# Designing a minibinder against an Aquimarina algiphila peptidylprolyl isomerase

The target is a peptidylprolyl isomerase from Aquimarina algiphila.

Target sequence: MKKTLIAISLLALSYSCSSDNDSELSFVEQVEQQRQITESERKQRVVIQKYLSDNSLTAKETGTGLYYMITNHGNGQKLTTNSIIKFSSKMYSLDGELNNNPIILFDKIVHLNSAIQEGLLLLKTGGSATLIMPSTLHRRQESLLKNKPAIFEIEILELLN

Starting binder: MSEKLNKAIEEIIQVLKKAKVSEKEGLEIVRKKLKEYGLSENFSEKEIKKILKNILEFIDFLQ

A model of the two together, with the target as the first chain:
Amino acid sequence: MKKTLIAISLLALSYSCSSDNDSELSFVEQVEQQRQITESERKQRVVIQKYLSDNSLTAKETGTGLYYMITNHGNGQKLTTNSIIKFSSKMYSLDGELNNNPIILFDKIVHLNSAIQEGLLLLKTGGSATLIMPSTLHRRQESLLKNKPAIFEIEILELLN
Amino acid sequence: MSEKLNKAIEEIIQVLKKAKVSEKEGLEIVRKKLKEYGLSENFSEKEIKKILKNILEFIDFLQ
């Protein structure tokens, strides 16, 4: 197969480097990768804001780019990253194509995705929220959510420790 | 039936999130759990592969 990407590598002297650049990125490739990420984040922010407007929803945005809507703050115990919780979770796309049934899981909060941790730590036991996560936060790459936001509904059912 | 399937999926997720496995090992875990819940005749091999793929994508999302 041809390596058409190499035409952009103006700086590359490939004699001592193998053509296999899967493990490391050149400077030119790093700059282009960052530009694509930045543009994707901008487009997804527009898509999320349109979704909220179209559905007459209001969400808060954190400094990480997480959008959230708290449906119940909870009235139980405060959570930490060391909390082990039983929770209900549901994930879907903004257009509803990945609309799964809720799944009940248990885990230690520190082991979860950092954006999910951020959302959970806004709640007490018994709390629930809807999280809207740009793809830089949810990190799904080989699904209908690649470069698209995901919605994550979560309810904290029980504190286990 | 859907209640049994949901419970099987939840248990498979708990197993698979602890360690990476080969596709072959993952398929065997799915088959064993479906059999444990009496669901082994409800799914073709193609559907079992899809179940595994969906579970792995969900685990990846969680982490």

All structures and binding effects described here are computed, not measured.

## The end of helix 3

Swap in F61A and the binder is predicted to end up stronger. In the starting design, F61 on binder helix 3 lies against target M91, M133, H138, R140 and F152. Alanine keeps only F152, while binder L62 gains target L112 and binder Q14 stops packing on target F106. The ring may be too bulky to let the helix settle. This mutant becomes the current lead.

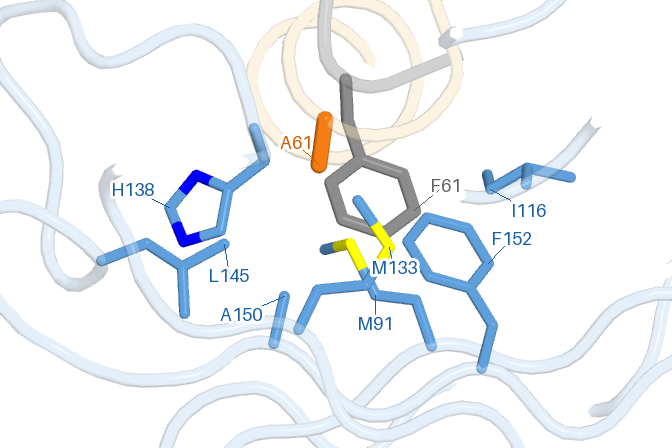
F61A near target M91, M133, H138 and F152, with the old side chain gray, the new one orange and target residues blue. These views use one predicted model apiece and draw its polar contacts as dashes; the discussion ignores those that don't recur across predictions.

Given D60W, predicted binding drops. Binder D60 rests against target Q141, and the mutant cannot be placed reliably on the target. A large aromatic ring may suit this polar edge poorly, and D60 stays.

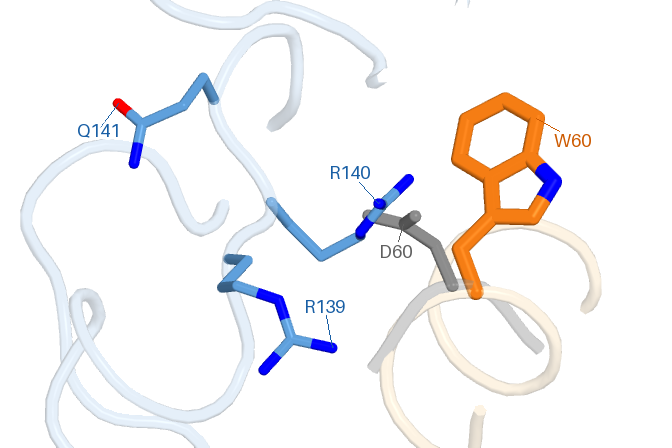
D60W with target R139, R140 and Q141.

## The binding faces of helices 1 and 3

Relative to the current lead, N6D with Q14E is predicted to disfavor complex formation. On binder helix 1, N6 only grazes target N101 and P102, while Q14 hydrogen-bonds to the backbone of target F106. Turning both amides into acids removes hydrogen-bond donors, but no dependable complex emerges and neither swap can be singled out.

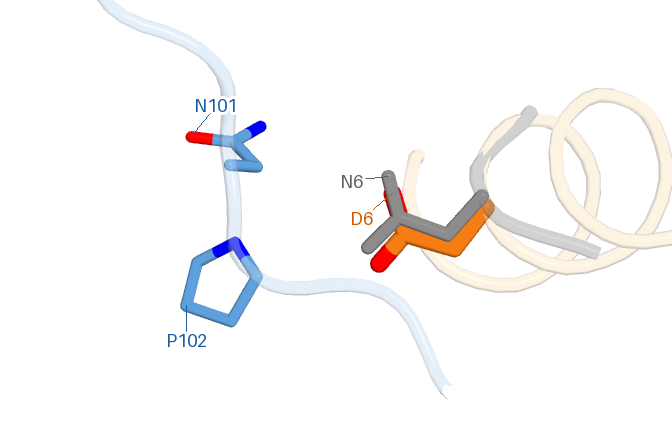
N6D, overlaid on the earlier design's pose, with target N101 and P102.

In the E57F mutant, modelled recognition of the target is far poorer. E57 on binder helix 3 sits against target L98 and S143. A rigid ring may not fit there, although the mutant's position is too uncertain to show this.

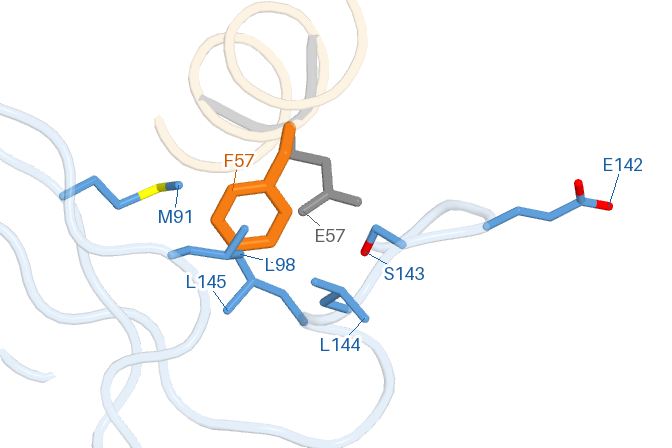
E57F, overlaid on the earlier pose, with target L98, S143, L144 and L145.

Where E10K and D60N are made together, predicted affinity falls steeply. Binder E10 lies on target I103 and I104 and hydrogen-bonds to the I104 backbone, while binder D60 touches target Q141. The pair reverses one charge and removes another, leaving no credible bound arrangement. Either swap could be responsible.

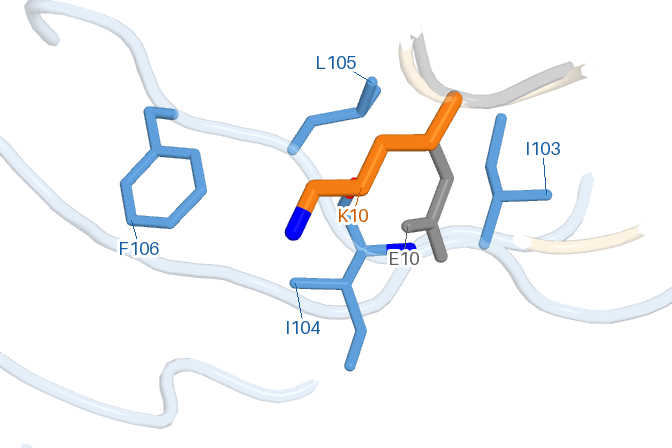
E10K, overlaid on the earlier pose, with target I103 through F106.

Judged against the current lead, E10D confers greatly diminished predicted binding, and the binder's placement becomes uncertain. Aspartate keeps the charge but is one carbon shorter, which suggests that this lead needs glutamate's reach to meet target I103 and the I104 backbone.

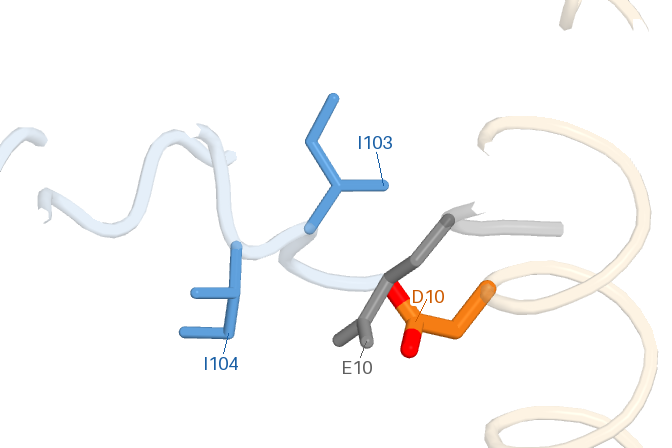
E10D with target I103 and I104.

## The C-terminus and the central hydrophobic patch

Swap in Q63A and the model gives a much weaker binder. Q63, the binder's last residue, forms a backbone-to-backbone hydrogen bond with target N113. Alanine could in principle do the same, so the contacts do not explain why the mutant lacks a well-defined complex.

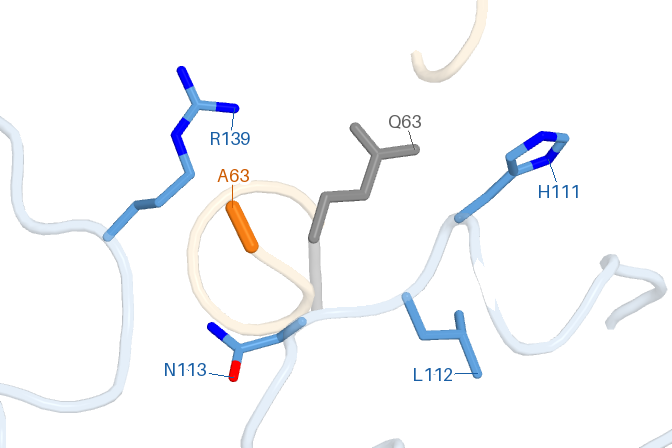
Q63A, overlaid on the earlier pose, with target H111, L112, N113 and R139.

Given E57D and F58L, computed binding drops. Binder F58 nests among target S89, M91, I103, L105 and F152, a mostly hydrophobic patch, while binder E57 meets target L98 and S143. Both replacements are smaller and may leave gaps, but their effects are not separated and the resulting structure is unreliable.

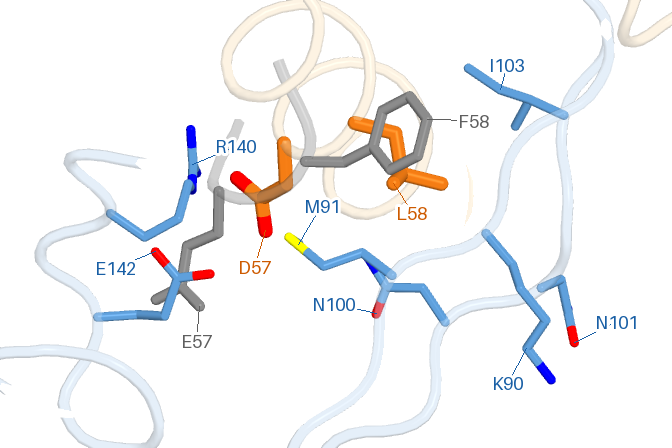
F58L and E57D with target M91, N100, I103, R140 and E142.

Relative to the current lead, E10G with F58D is expected to strongly disfavor complex formation. No convincing binding mode remains. Glycine removes the side chain that reaches target I104 and can loosen a helix, while aspartate brings charge to the patch around target M91 and F152. Both are plausible costs. The lead still carries only F61A.

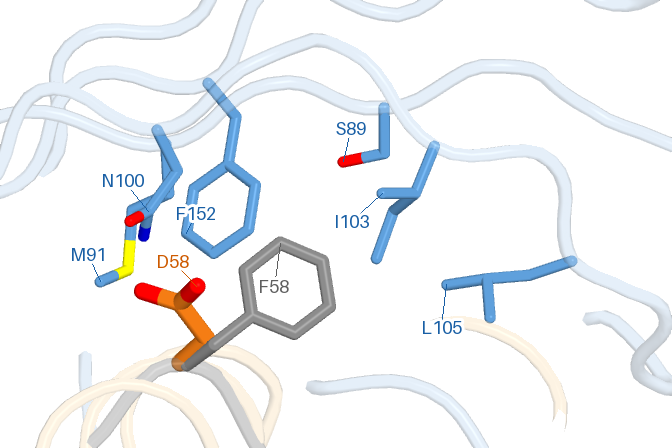
F58D, overlaid on the earlier pose, with target M91, I103, L105 and F152.

## Contacts along the target strand and the L144 loop

In the mutant carrying K17Y and K18H, predicted recognition is far better. At the end of binder helix 1, K17 gives up a salt bridge with target D107 for a tyrosine that lies against target L105 and D107 and hydrogen-bonds to the latter. In the adjoining binder loop, K18 has no steady partner, whereas H18 hydrogen-bonds to the target F106 backbone.

Other contacts shift too. The bond to the target I104 backbone passes from binder E10 to Q14, and E10 no longer packs there. Binder I13 leaves target L105, and binder L62 gains target I116. Both swaps join the lead, with credit going to the pair.

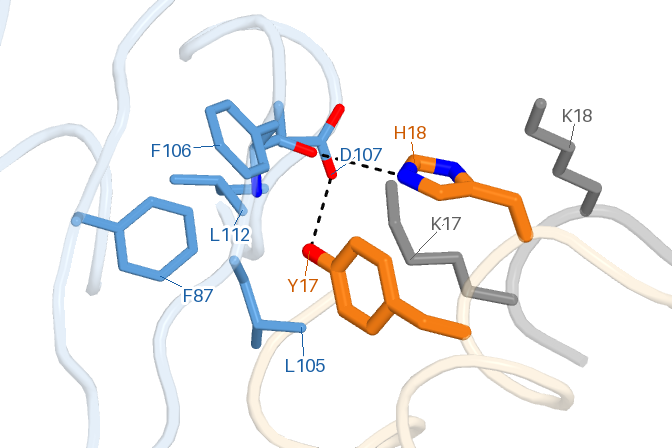
K17Y and K18H with target L105, F106 and D107.

Where E57T is made, predicted affinity climbs. In the current lead, E57 touches target S143 and hydrogen-bonds to the backbone of target L144. Threonine instead rests against target L144 and L145, and its compact, methyl-bearing side chain probably suits these leucines better than an acid does. T57 is carried forward.

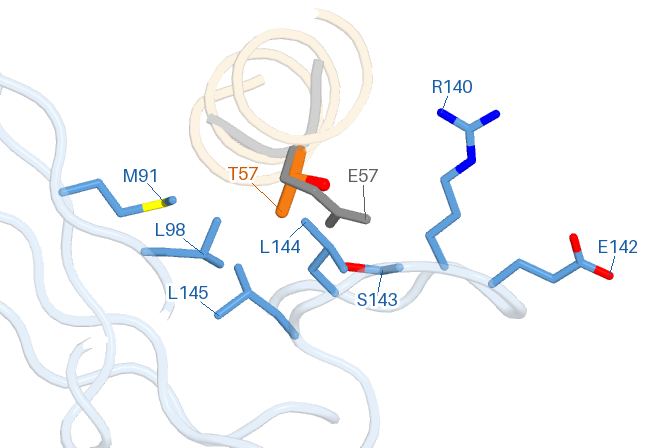
E57T with target S143, L144 and L145.

Judged against the current lead, Q14E confers diminished binding in the model. Binder Q14 lies on target I103 and hydrogen-bonds to the I104 backbone, but E14 hardly reaches either, and binder L62 loses target I116. A likely reason is that glutamate, though similar in shape, cannot donate a hydrogen bond.

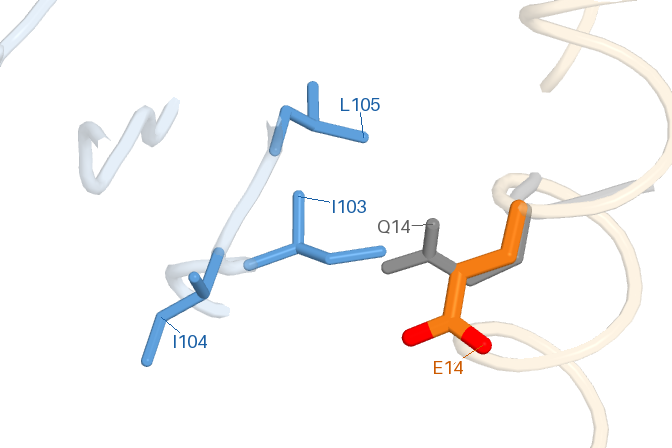
Q14E with target I103, I104 and L105.

## Helix 3 at the F87 pocket and beside L144

Swap in L62R and the binder is predicted to end up far weaker. Binder L62 sits among target F87, L112, I116 and F152, with its backbone bonded to that of target N113. The mutant has no trustworthy placement, presumably because a long, charged side chain is costly to bury in this oily pocket.

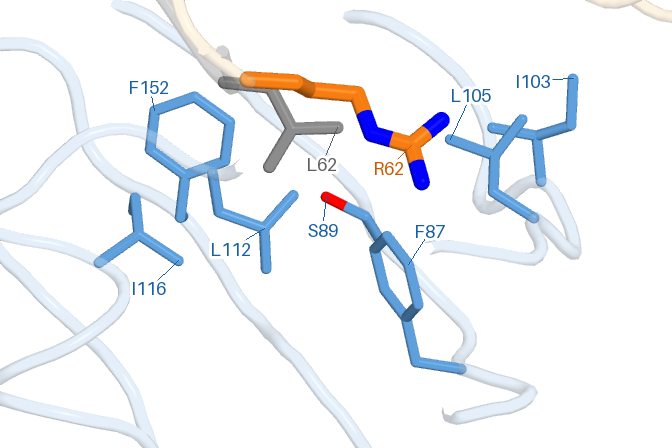
L62R, overlaid on the earlier pose, with target F87, L112, I116 and F152.

Given K53R, computed binding stays about level. Either side chain at binder position 53 leans on target L144, probably through the hydrocarbon stem they have in common. The lead keeps K53.

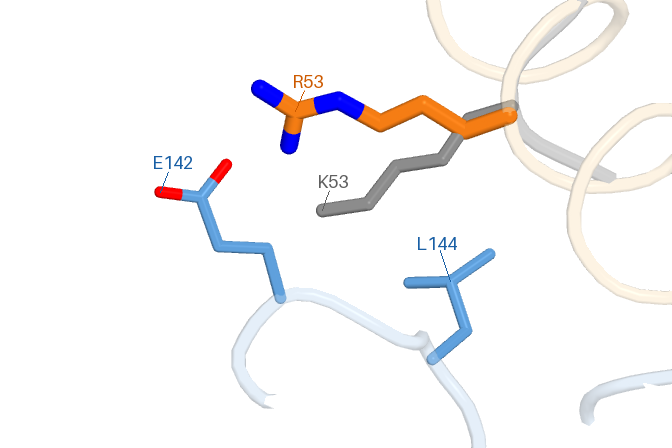
K53R with target E142 and L144.

## Helix 1 opposite D107

Relative to the current lead, Y17F is predicted to disfavor complex formation. The binder's ring still meets target L105 and D107, and binder H18 gains contact with D107, but the hydrogen bond to that aspartate disappears. The tyrosine hydroxyl therefore appears to contribute.

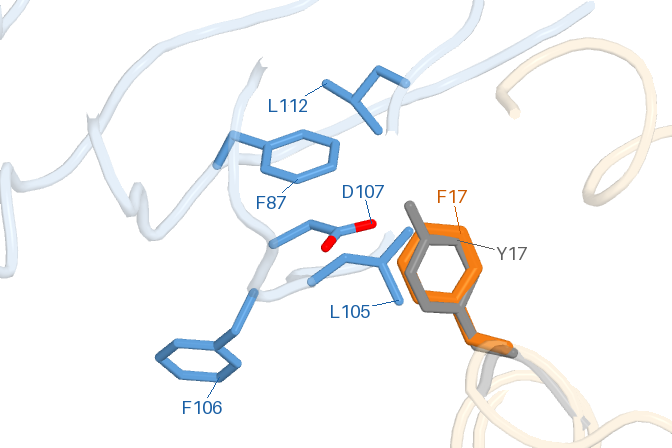
Y17F with target L105, F106 and D107.

In the Y17K mutant, modelled recognition is far poorer. Lysine restores the salt bridge to target D107 and bonds to the target F106 backbone, and binder E10 and I13 recover their earlier contacts. However, the ring's packing goes, binder Q14 loses target I103 and I104, and binder H18 loses its hydrogen bond. H18 without the tyrosine thus seems insufficient, and the milder cost of phenylalanine suggests that the ring itself matters.

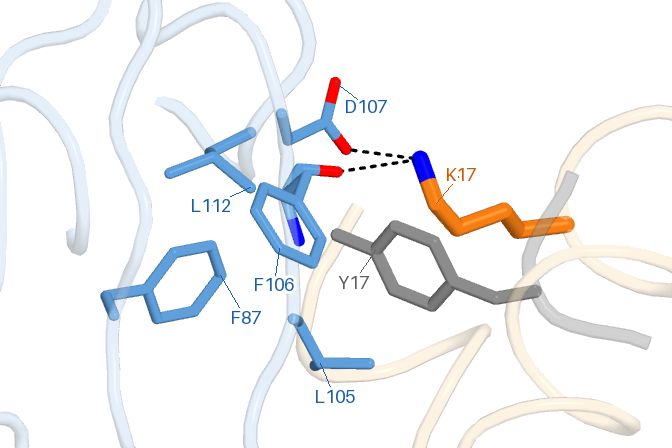
Y17K with target L105, F106 and D107.

## The charged rim and neighboring contacts

Where D60E is made, predicted affinity is essentially preserved. In the current lead, D60 lies against target R140 and forms a salt bridge with it, and glutamate does both. Either length of acid seems acceptable, and D60 is retained.

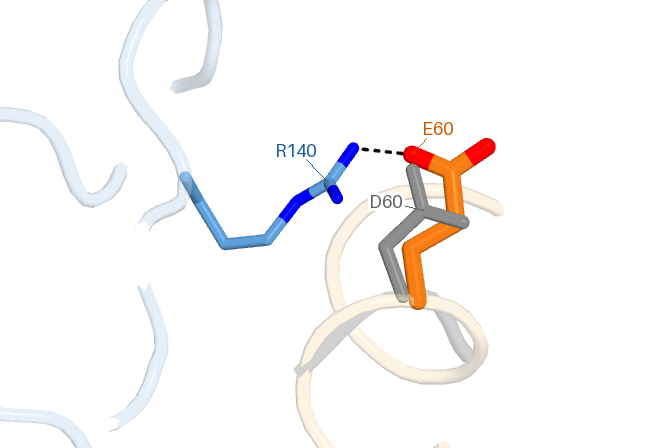
D60E with target R140.

Judged against the current lead, T57E with F58L confers diminished computed binding. Binder position 57 trades target L144 and L145 for packing and a hydrogen bond with S143, while L58 keeps only target M91 from the ring's broad footprint. Binder K53 moves from target L144 to the E142 backbone, and binder A61 gains target R140. Binder Q14 and N54 lose their packing on target I103 and L98, respectively. Undoing E57T probably explains some of the loss, so the cost of F58L alone is unknown.

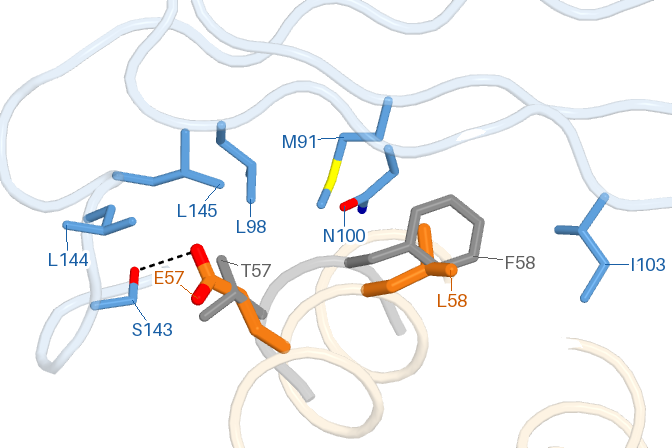
F58L and T57E with target M91, I103, S143, L144 and L145.

Swap in Q14E and K50D and the binder is expected to end up much weaker. Binder E14 again only skims target I103 and I104. On binder helix 3, K50 forms a salt bridge with target E97, whereas D50 finds no lasting partner. The loss exceeds that of Q14E alone, suggesting that the positive charge opposite E97 is useful.

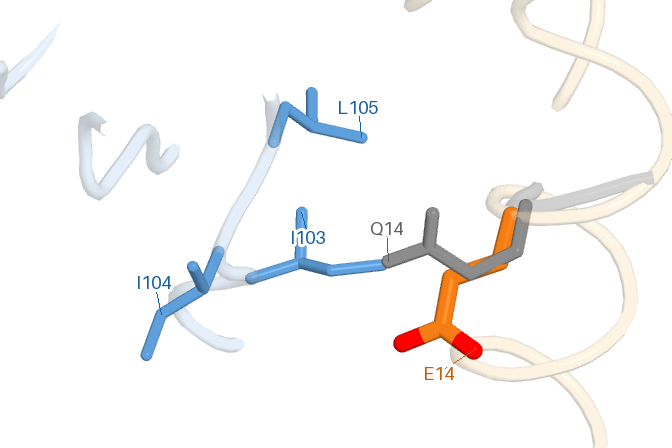
Q14E with target I103, I104 and L105.

## What the target wants from a binder

The best design carries K17Y, K18H, E57T and F61A. Its interface is modelled with confidence, and it is predicted to bind far better than the starting binder.

Final binder: MSEKLNKAIEEIIQVLYHAKVSEKEGLEIVRKKLKEYGLSENFSEKEIKKILKNILTFIDALQ

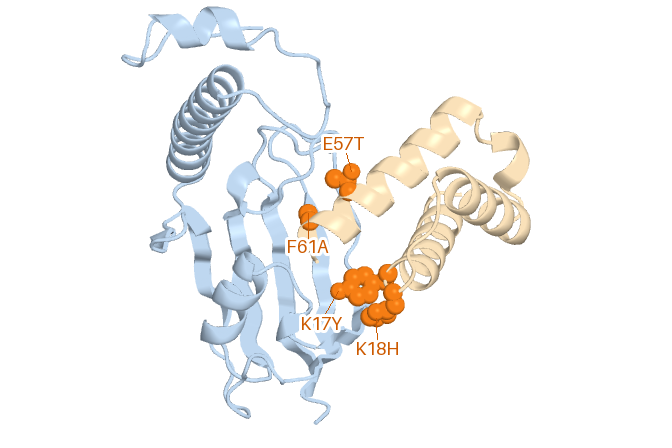
The whole final complex, with the target pale blue, the binder pale orange and side chains that differ from the start as orange spheres.

Along the target strand from I103 to D107, the predictions favor packing combined with hydrogen bonds: tyrosine at binder position 17, glutamine at 14 and histidine at 18, although the histidine's own contribution is not isolated. Binder E10 looks worth keeping, but that evidence predates the shift in its contacts.

On helix 3, they favor hydrophobic F58 and L62 against the surface around target F152, with alanine at 61 and threonine at 57. The case for F58 rests on its contacts and on paired swaps. At the rim, they favor a positive charge at binder 50 facing target E97 and accept either acid at 60 facing target R140. Binder 53 takes lysine or arginine, and Q63 is preferred to alanine for reasons that remain unclear.

The predictions argue against aromatic bulk at binder 57, 60 or 61, charge at 58 or 62, acids at 14 or 50, and lysine at 17, even though it offers a salt bridge.